The binder covers a patch of exposed phenylalanines and methionines, edged by arginines and lysines, on the loops and helices of a DUF192 domain-containing protein from Bacillota.

Target: MRLVNESNGIELAADVKIADTFFSRFKGLMLTDSLPVGHGLYIQPCRSIHTFFMNYSIDVLYINENYEIVGADEQLEPAKMGKRYKGAYSVFELPEGTIMNTGTKVGHSIKLIK

Starting minibinder, 91 residues: MKTIELGLKKVKLEDGPVAIVATLGDKEGELPVGTNPDEVTMEMVKKAARELFGNVKFEDISDNEISATVNDPEGAEEFIEFLKEYAEELQ

The two are predicted to dock like this:
């Protein structure tokens, strides 16, 4: 799956995996060594995340049911609890720097493309 | 300077995931971490606690259980509440 910022036309990730089972949703990126540029994880449903047992920072986008960004955590360090954002329904976990490097902002619309 | 005792125990739930069970007085929260108990060690748990709470002293209770003396009682309470809410959202 590809993730695109529809508000500015910029690709956020070329290879997004989906976590939509109980096991995959809690596991997330735990015990992984990296999240390479162009990769991402979509967790649905999900309103909160953590970075326990991770060794690298990530960017997080919090998405409502209308595919709009309602929150963003940039450079969320390991062993932290992510913020909560009103209206969040799902999240994208992305490589550190993706939000800044793409000019992605709260209020932008996104799309997952096969 | 105020401290609080946070219990951290690695538990293999029957037919379920391996979890870190956190206890703070009469409060309890669970953090699922996988299916293989060897993937998350108690040394990794200590490292995560140091990164989250900063000034932490540990006492080993058993091979799978530690007690953490945390200098941040409000942070420890926030952690327990996060785990309880997180577990509800996974349902």
């Amino acid at each position: 799956m590809r993730l695109v910022n529809e508000s500015n036309g910029i690709e956020l990730a070329a290879d997004v995996k989906i976590a939509d089972t109980f096991f995959s949703r809690f596991k997330g990126l735990m015990l992984t060594d990296s999240l390479p540029v162009g990769h991402g994880l979509y967790i649905q449903p999900c309103r909160s995340i953590h970075t326990f047992f991770m060794n690298y920072s990530i960017d997080v986008l919090y998405i409502n049911e209308n595919y709009e960004i309602v929150g963003a955590d940039e450079q969320l360090e390991p062993a932290k609890m992510g913020k909560r954002y009103k209206g969040a329904y799902s999240v994208f976990e992305l490589p550190e720097g993706t939000i800044m490097n793409t000019g992605t902002k709260v209020g932008h619309s996104i799309k997952l493309i096969k | 300077m105020k401290t609080i005792e946070l219990g951290l125990k690695k538990v293999k739930l029957e037919d379920g995931p391996v979890a870190i069970v956190a206890t703070l007085g009469d409060k309890e929260g669970e953090l699922p971490v996988g299916t293989n108990p060897d993937e998350v060690t108690m040394e990794m748990v200590k490292k995560a606690a140091r990164e989250l709470f900063g000034n932490v002293k540990f006492e080993d209770i058993s091979d799978n259980e530690i007690s953490a003396t945390v200098n941040d009682p409000e942070g420890a309470e926030e952690f327990i509440e996060f785990l309880k809410e997180y577990a509800e959202e996974l349902q």

Every structure and outcome here is computed, not measured. Replacements are always in the binder, and each variant is compared with the working design, the best so far.

Q: Does I20W favour or disfavour binding?

A: It strongly disfavours predicted binding. Binder I20, on strand 2, only grazes target F53. The variant cannot be placed reliably, perhaps because tryptophan is too bulky here.

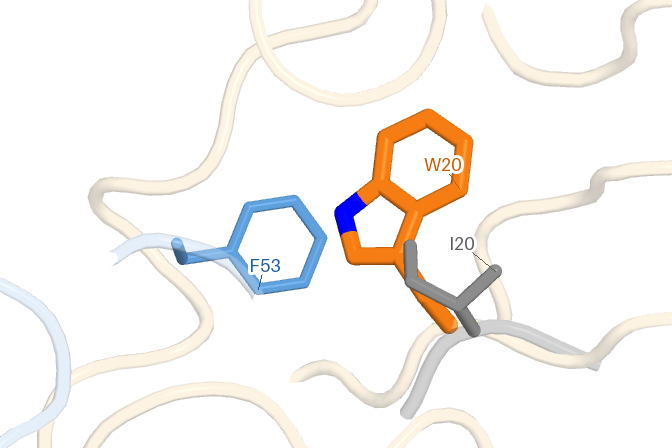
I20W overlaid on the earlier pose near target F53, with the old side chain gray, the new orange and the target blue. Here and below, any dashes link polar atoms that lie close in one sampled model; the discussion ignores those that don't recur across predictions.

Q: With E85D and L90W, which way does binding move?

A: Downward: predicted binding deteriorates. On helix 2, E85 forms a salt bridge with target R84, while L90 lies against target F22, R25 and F26. No dependable pose emerges, and neither replacement can be blamed alone.

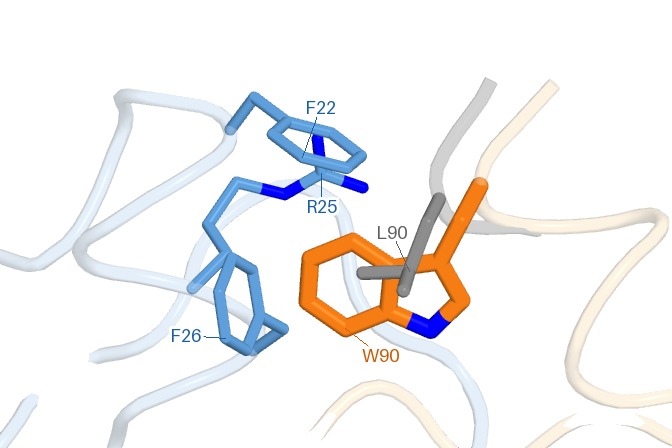
L90W beside target F22, R25 and F26.

Q: Would E39F with Y86W be preferred over the working design?

A: No, the working design is predicted to bind better. Loop residue E39 pairs with target K27, and Y86 hydrogen-bonds to target H50. The replacements remove a charge and a hydroxyl, but their new contacts are uncertain.

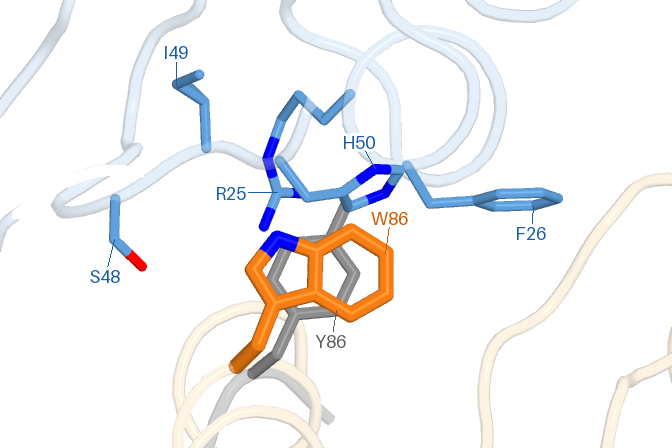
Y86W among target R25, F26, S48 and H50.

Q: Would E85W bind more weakly or more strongly?

A: Much more weakly, by prediction. The pose is unresolved, but tryptophan cannot keep the salt bridge to target R84, a plausible cause.

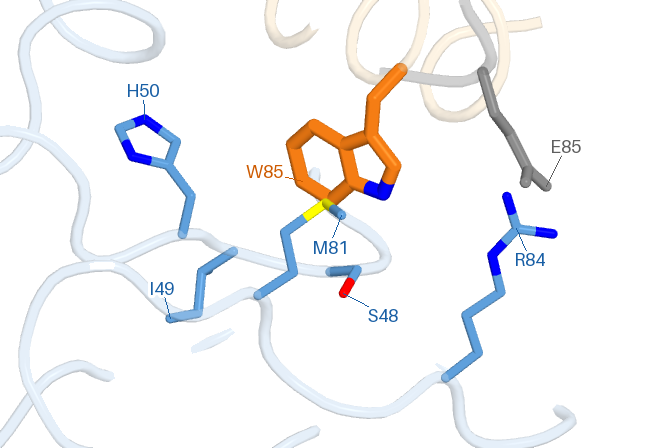
E85W near target S48, H50, M81 and R84.

Q: Do L31V and F82Y together favour or disfavour binding?

A: They strongly disfavour modelled binding. Binder L31, on strand 3, meets target H50 and F52, while binder F82 meets target S48, H50 and M81. Either a shorter side chain or an added hydroxyl might spoil this packing, though no reliable pose confirms it.

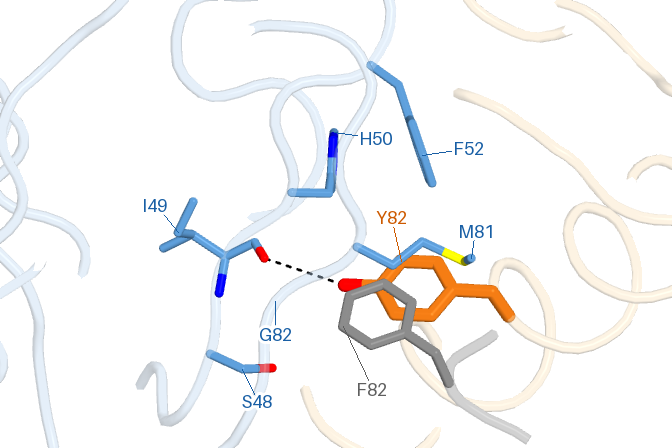
F82Y among target S48, H50, F52 and M81.

Q: In which direction does L31F shift binding?

A: Sharply downward in the prediction. The space beside target H50 and F52 may suit leucine better than a rigid ring, although the ring's placement is uncertain.

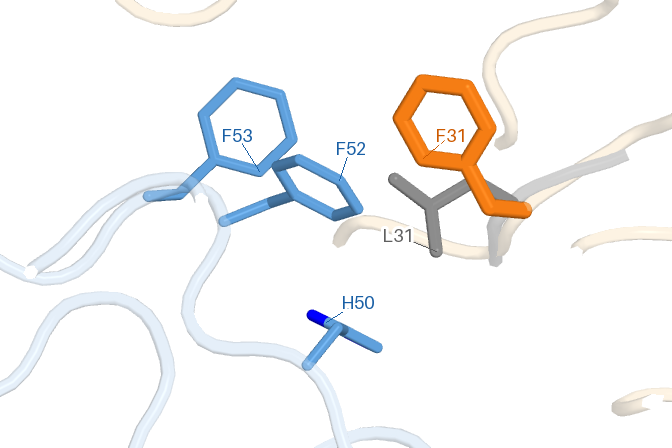
L31F overlaid on the earlier pose beside target H50, F52 and F53.

Q: Is V33I with E51P preferable to the working design?

A: No, its expected binding is weaker. Binder V33 rests on target F53, while E51 touches target A79 and makes a backbone hydrogen bond to target K80. Proline might distort helix 1, but the pose is unsettled and the two effects are inseparable.

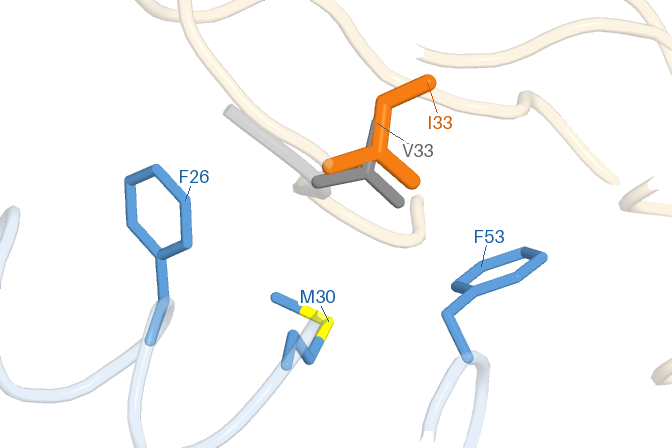
V33I overlaid on the earlier pose near target F26, M30 and F53.

Q: Would L31P make binding weaker or stronger?

A: Far weaker, as modelled, with no trustworthy pose. Proline lacks a backbone NH and leucine's reach, so it probably disturbs both strand 3 and the packing against target H50 and F52.

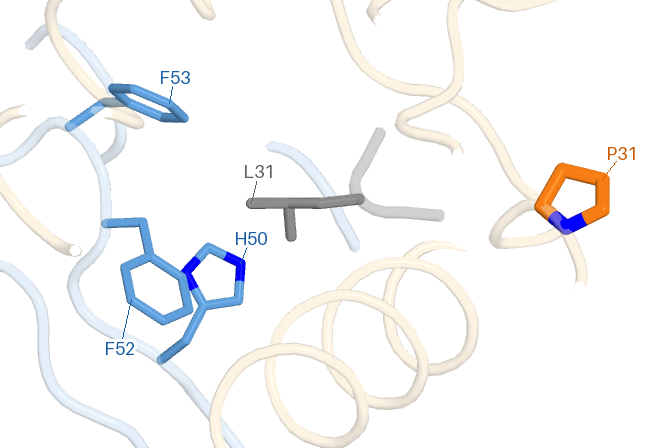
L31P overlaid on the earlier pose beside target H50, F52 and F53.

Q: Does E51G favour or disfavour binding?

A: It favours predicted binding and joins the working design. Glycine gives up the contact with target A79 but keeps the backbone hydrogen bond to target K80, suggesting that the side chain is dispensable. Binder Y86 also loses its hydrogen bond to target H50, so the contacts do not explain the gain.

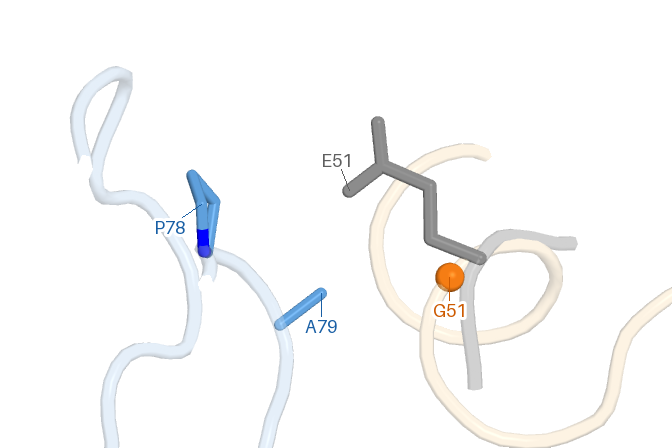
E51G beside target P78 and A79.

Q: Which way does A48N move binding?

A: Downward: computed binding deteriorates greatly. Binder A48, on helix 1, lightly brushes target F53 and A79. Without a dependable pose for the variant, the cause is unclear.

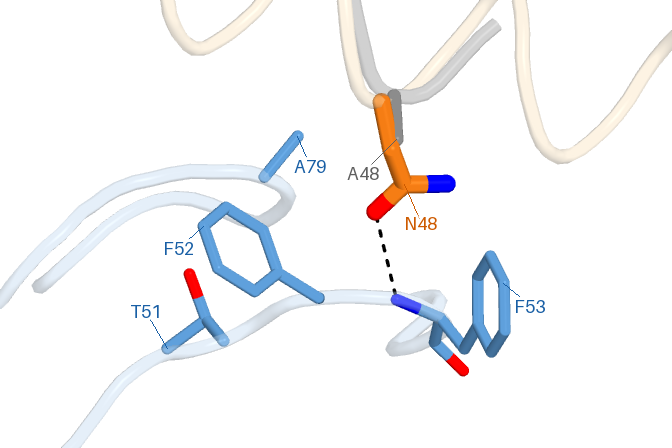
A48N near target T51, F52, F53 and A79.

Q: Would I20S with E78L be preferred for engaging the target?

A: No, the working design is expected to bind far better. Binder I20 sits at the edge of target F53, and E78 leans on target M81. Serine removes hydrophobic bulk and leucine removes a charge. Either could matter, and the new contacts are unresolved.

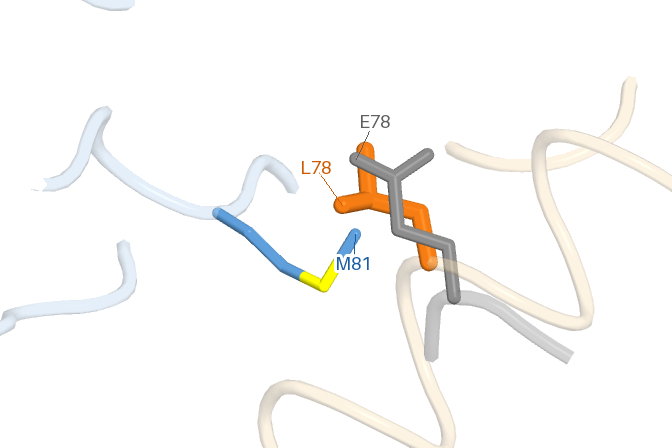
E78L overlaid on the earlier pose beside target M81.

Q: Would F82D with E85W bind more weakly or more strongly?

A: Much more weakly, by prediction, with no settled pose. The pair removes both the ring against target H50 and M81 and the salt bridge to target R84, plausibly loosening helix 2 from the target.

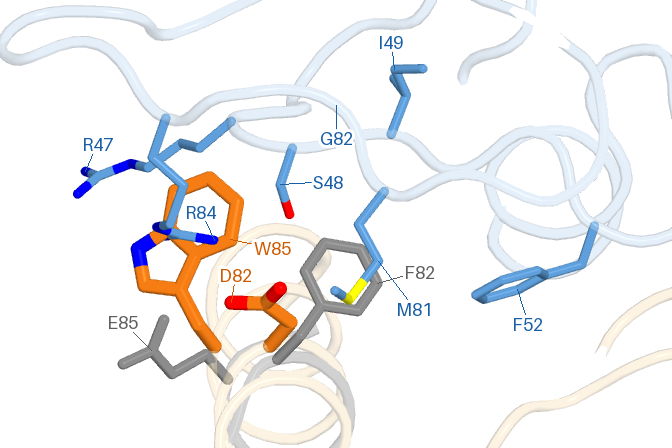
F82D and E85W overlaid on the earlier pose near target S48, F52, M81 and R84.

Q: Do T35E and G51D together favour or disfavour binding?

A: They strongly disfavour computed binding. Binder position 35 loses its hold on target F23, P17 leaves target F22, and E89 loses its backbone hydrogen bond to target R25. New contacts, D51 with target A79 and V33 with target M30, apparently fail to compensate.

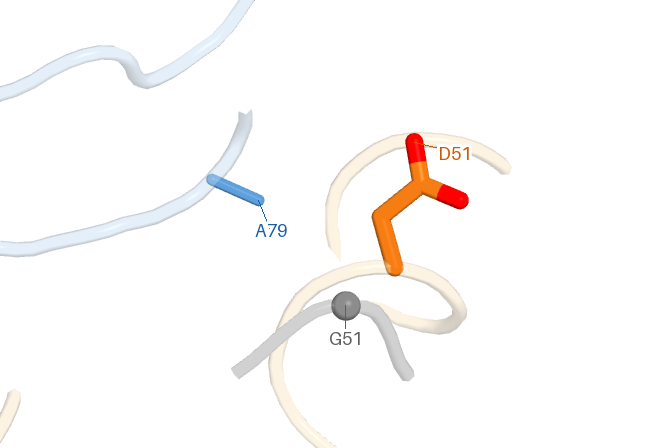
G51D beside target A79.

Q: In which direction does I20L shift binding?

A: Steeply downward, as modelled. The faint contact with target F53 disappears, which seems too little to explain the drop. Isoleucine's β-branched shape may support the binder's own strand.

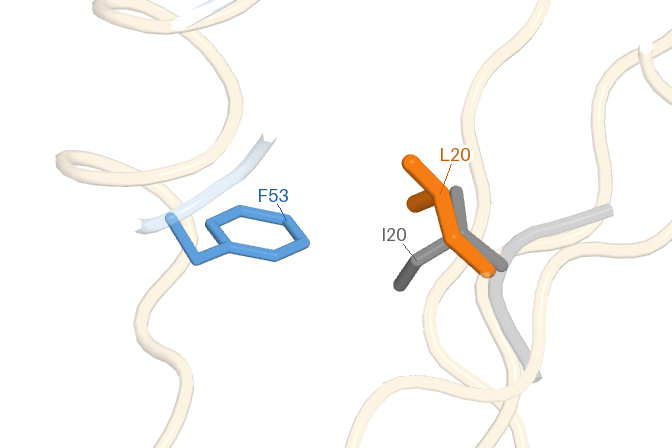
I20L near target F53.

Q: Is Y86S preferable to the working design?

A: No, its predicted binding is far weaker. Tyrosine lies against target H50, whereas serine only skims target S48 and R84. Binder P17 and T35 also lose their contacts with target F22, F23 and F26, suggesting that the ring helps seat the wider interface.

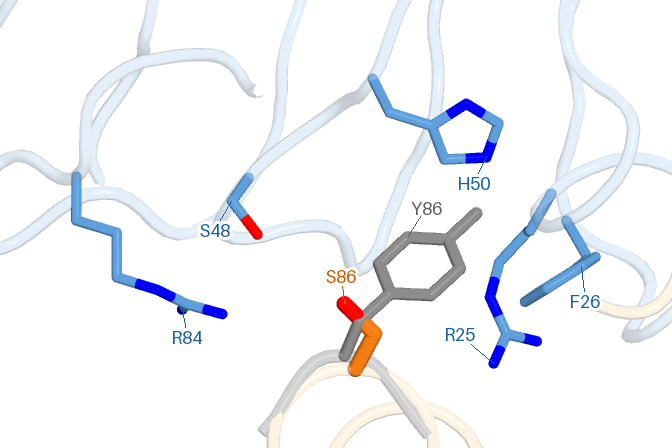
Y86S among target R25, F26, S48, H50 and R84.

Q: Would G75L make binding weaker or stronger?

A: Far stronger, by prediction, and L75 enters the working design. Glycine makes no lasting target contact, and leucine only just reaches target M81. So light a touch hardly explains the gain, but leucine favours helices and may steady helix 2.

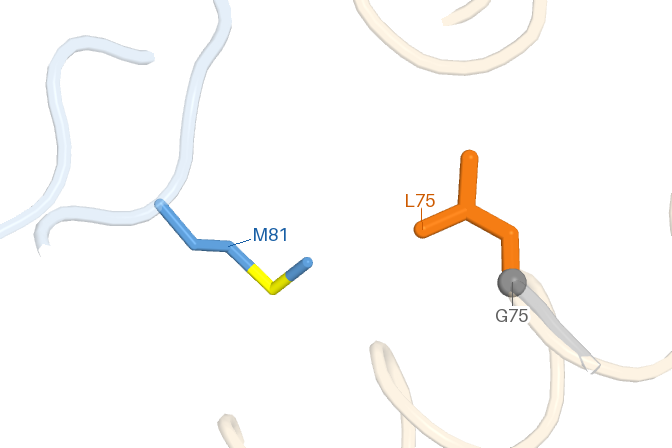
G75L beside target M81.

Q: Do G7K and A48N together favour or disfavour binding?

A: They favour modelled binding, and both are kept. Binder position 7 has no stable target contact before or after. Where A48 rests on target F53, N48 meets target F52, F53 and A79 and hydrogen-bonds to the F53 backbone. Binder I20 and L31 also settle against target F53. Since A48N alone fares badly in the earlier setting, its value may depend on K7, L75 or both.

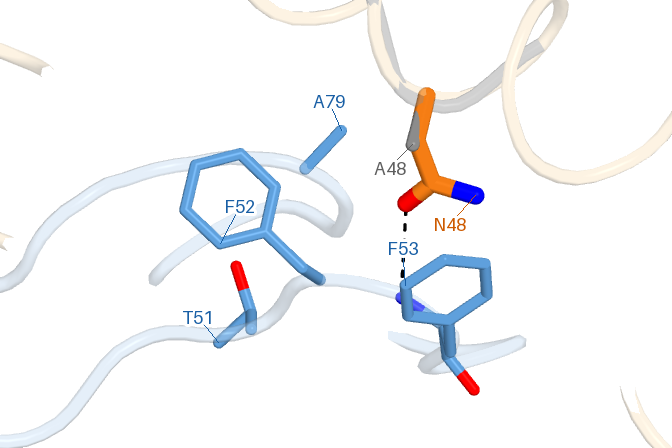
A48N among target T51, F52, F53 and A79.

Q: With I20W and E85W, which way does binding move?

A: Downward: predicted binding deteriorates greatly. Binder W20 loses target F53, and W85 trades the salt bridge for packing against target S48 and R84. Binder V45 also leaves target F53, and V33 loses its backbone hydrogen bond to target K27. Each replacement is costly alone too, so both probably contribute.

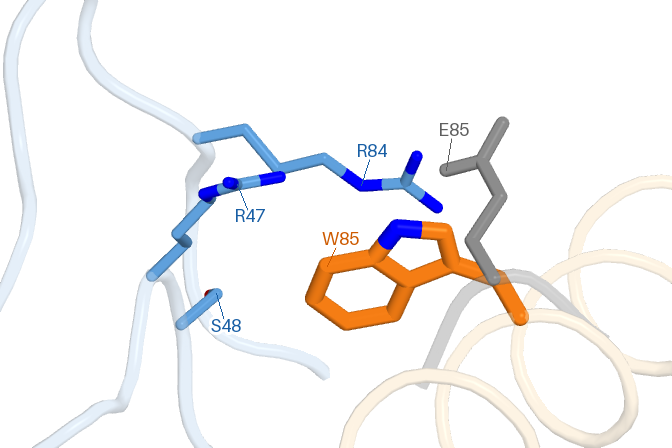
E85W near target R47, S48 and R84.

The best design overall carries G7K, A48N, E51G and G75L, and is predicted to bind far better than the start, with a confidently modelled interface.

Final sequence: MKTIELKLKKVKLEDGPVAIVATLGDKEGELPVGTNPDEVTMEMVKKNARGLFGNVKFEDISDNEISATVNDPELAEEFIEFLKEYAEELQ

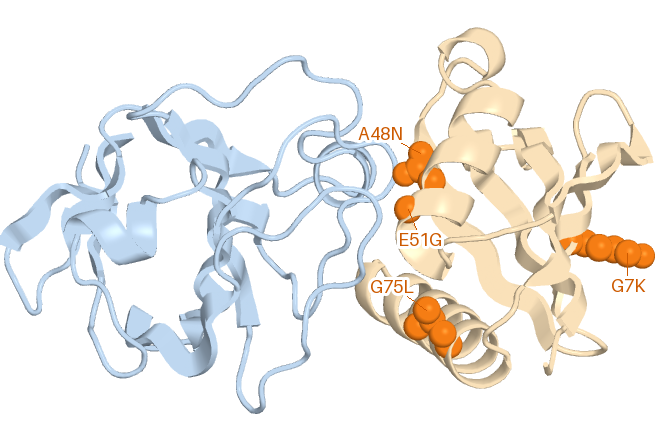
The whole final complex, with the target pale blue, the binder pale orange and side chains that differ from the start as orange spheres.

The predictions favour a binder that wraps the target's exposed hydrophobic residues. Binder I20, L31, V33, V40, M44 and V45 surround target F53, while binder L52, F79, F82 and Y86 cover target H50, F52 and M81. Binder P17, P32, T35 and L90 meet target F22, F23 and F26. At the rim, glutamates answer positive charges: binder E39 pairs with target K27, and E85 and E89 with target R84.

Within the binder, they also favour leucine at 75, glycine at 51 and, in the company of K7 and L75, a hydrogen-bonding asparagine at 48. Isoleucine at 20, leucine at 31, glutamate at 85 and tyrosine at 86 are worth keeping. The clearest predicted penalties come from tryptophan at 20 or 85, leucine at 20, phenylalanine or proline at 31, serine at 86, and asparagine at 48 without those companions.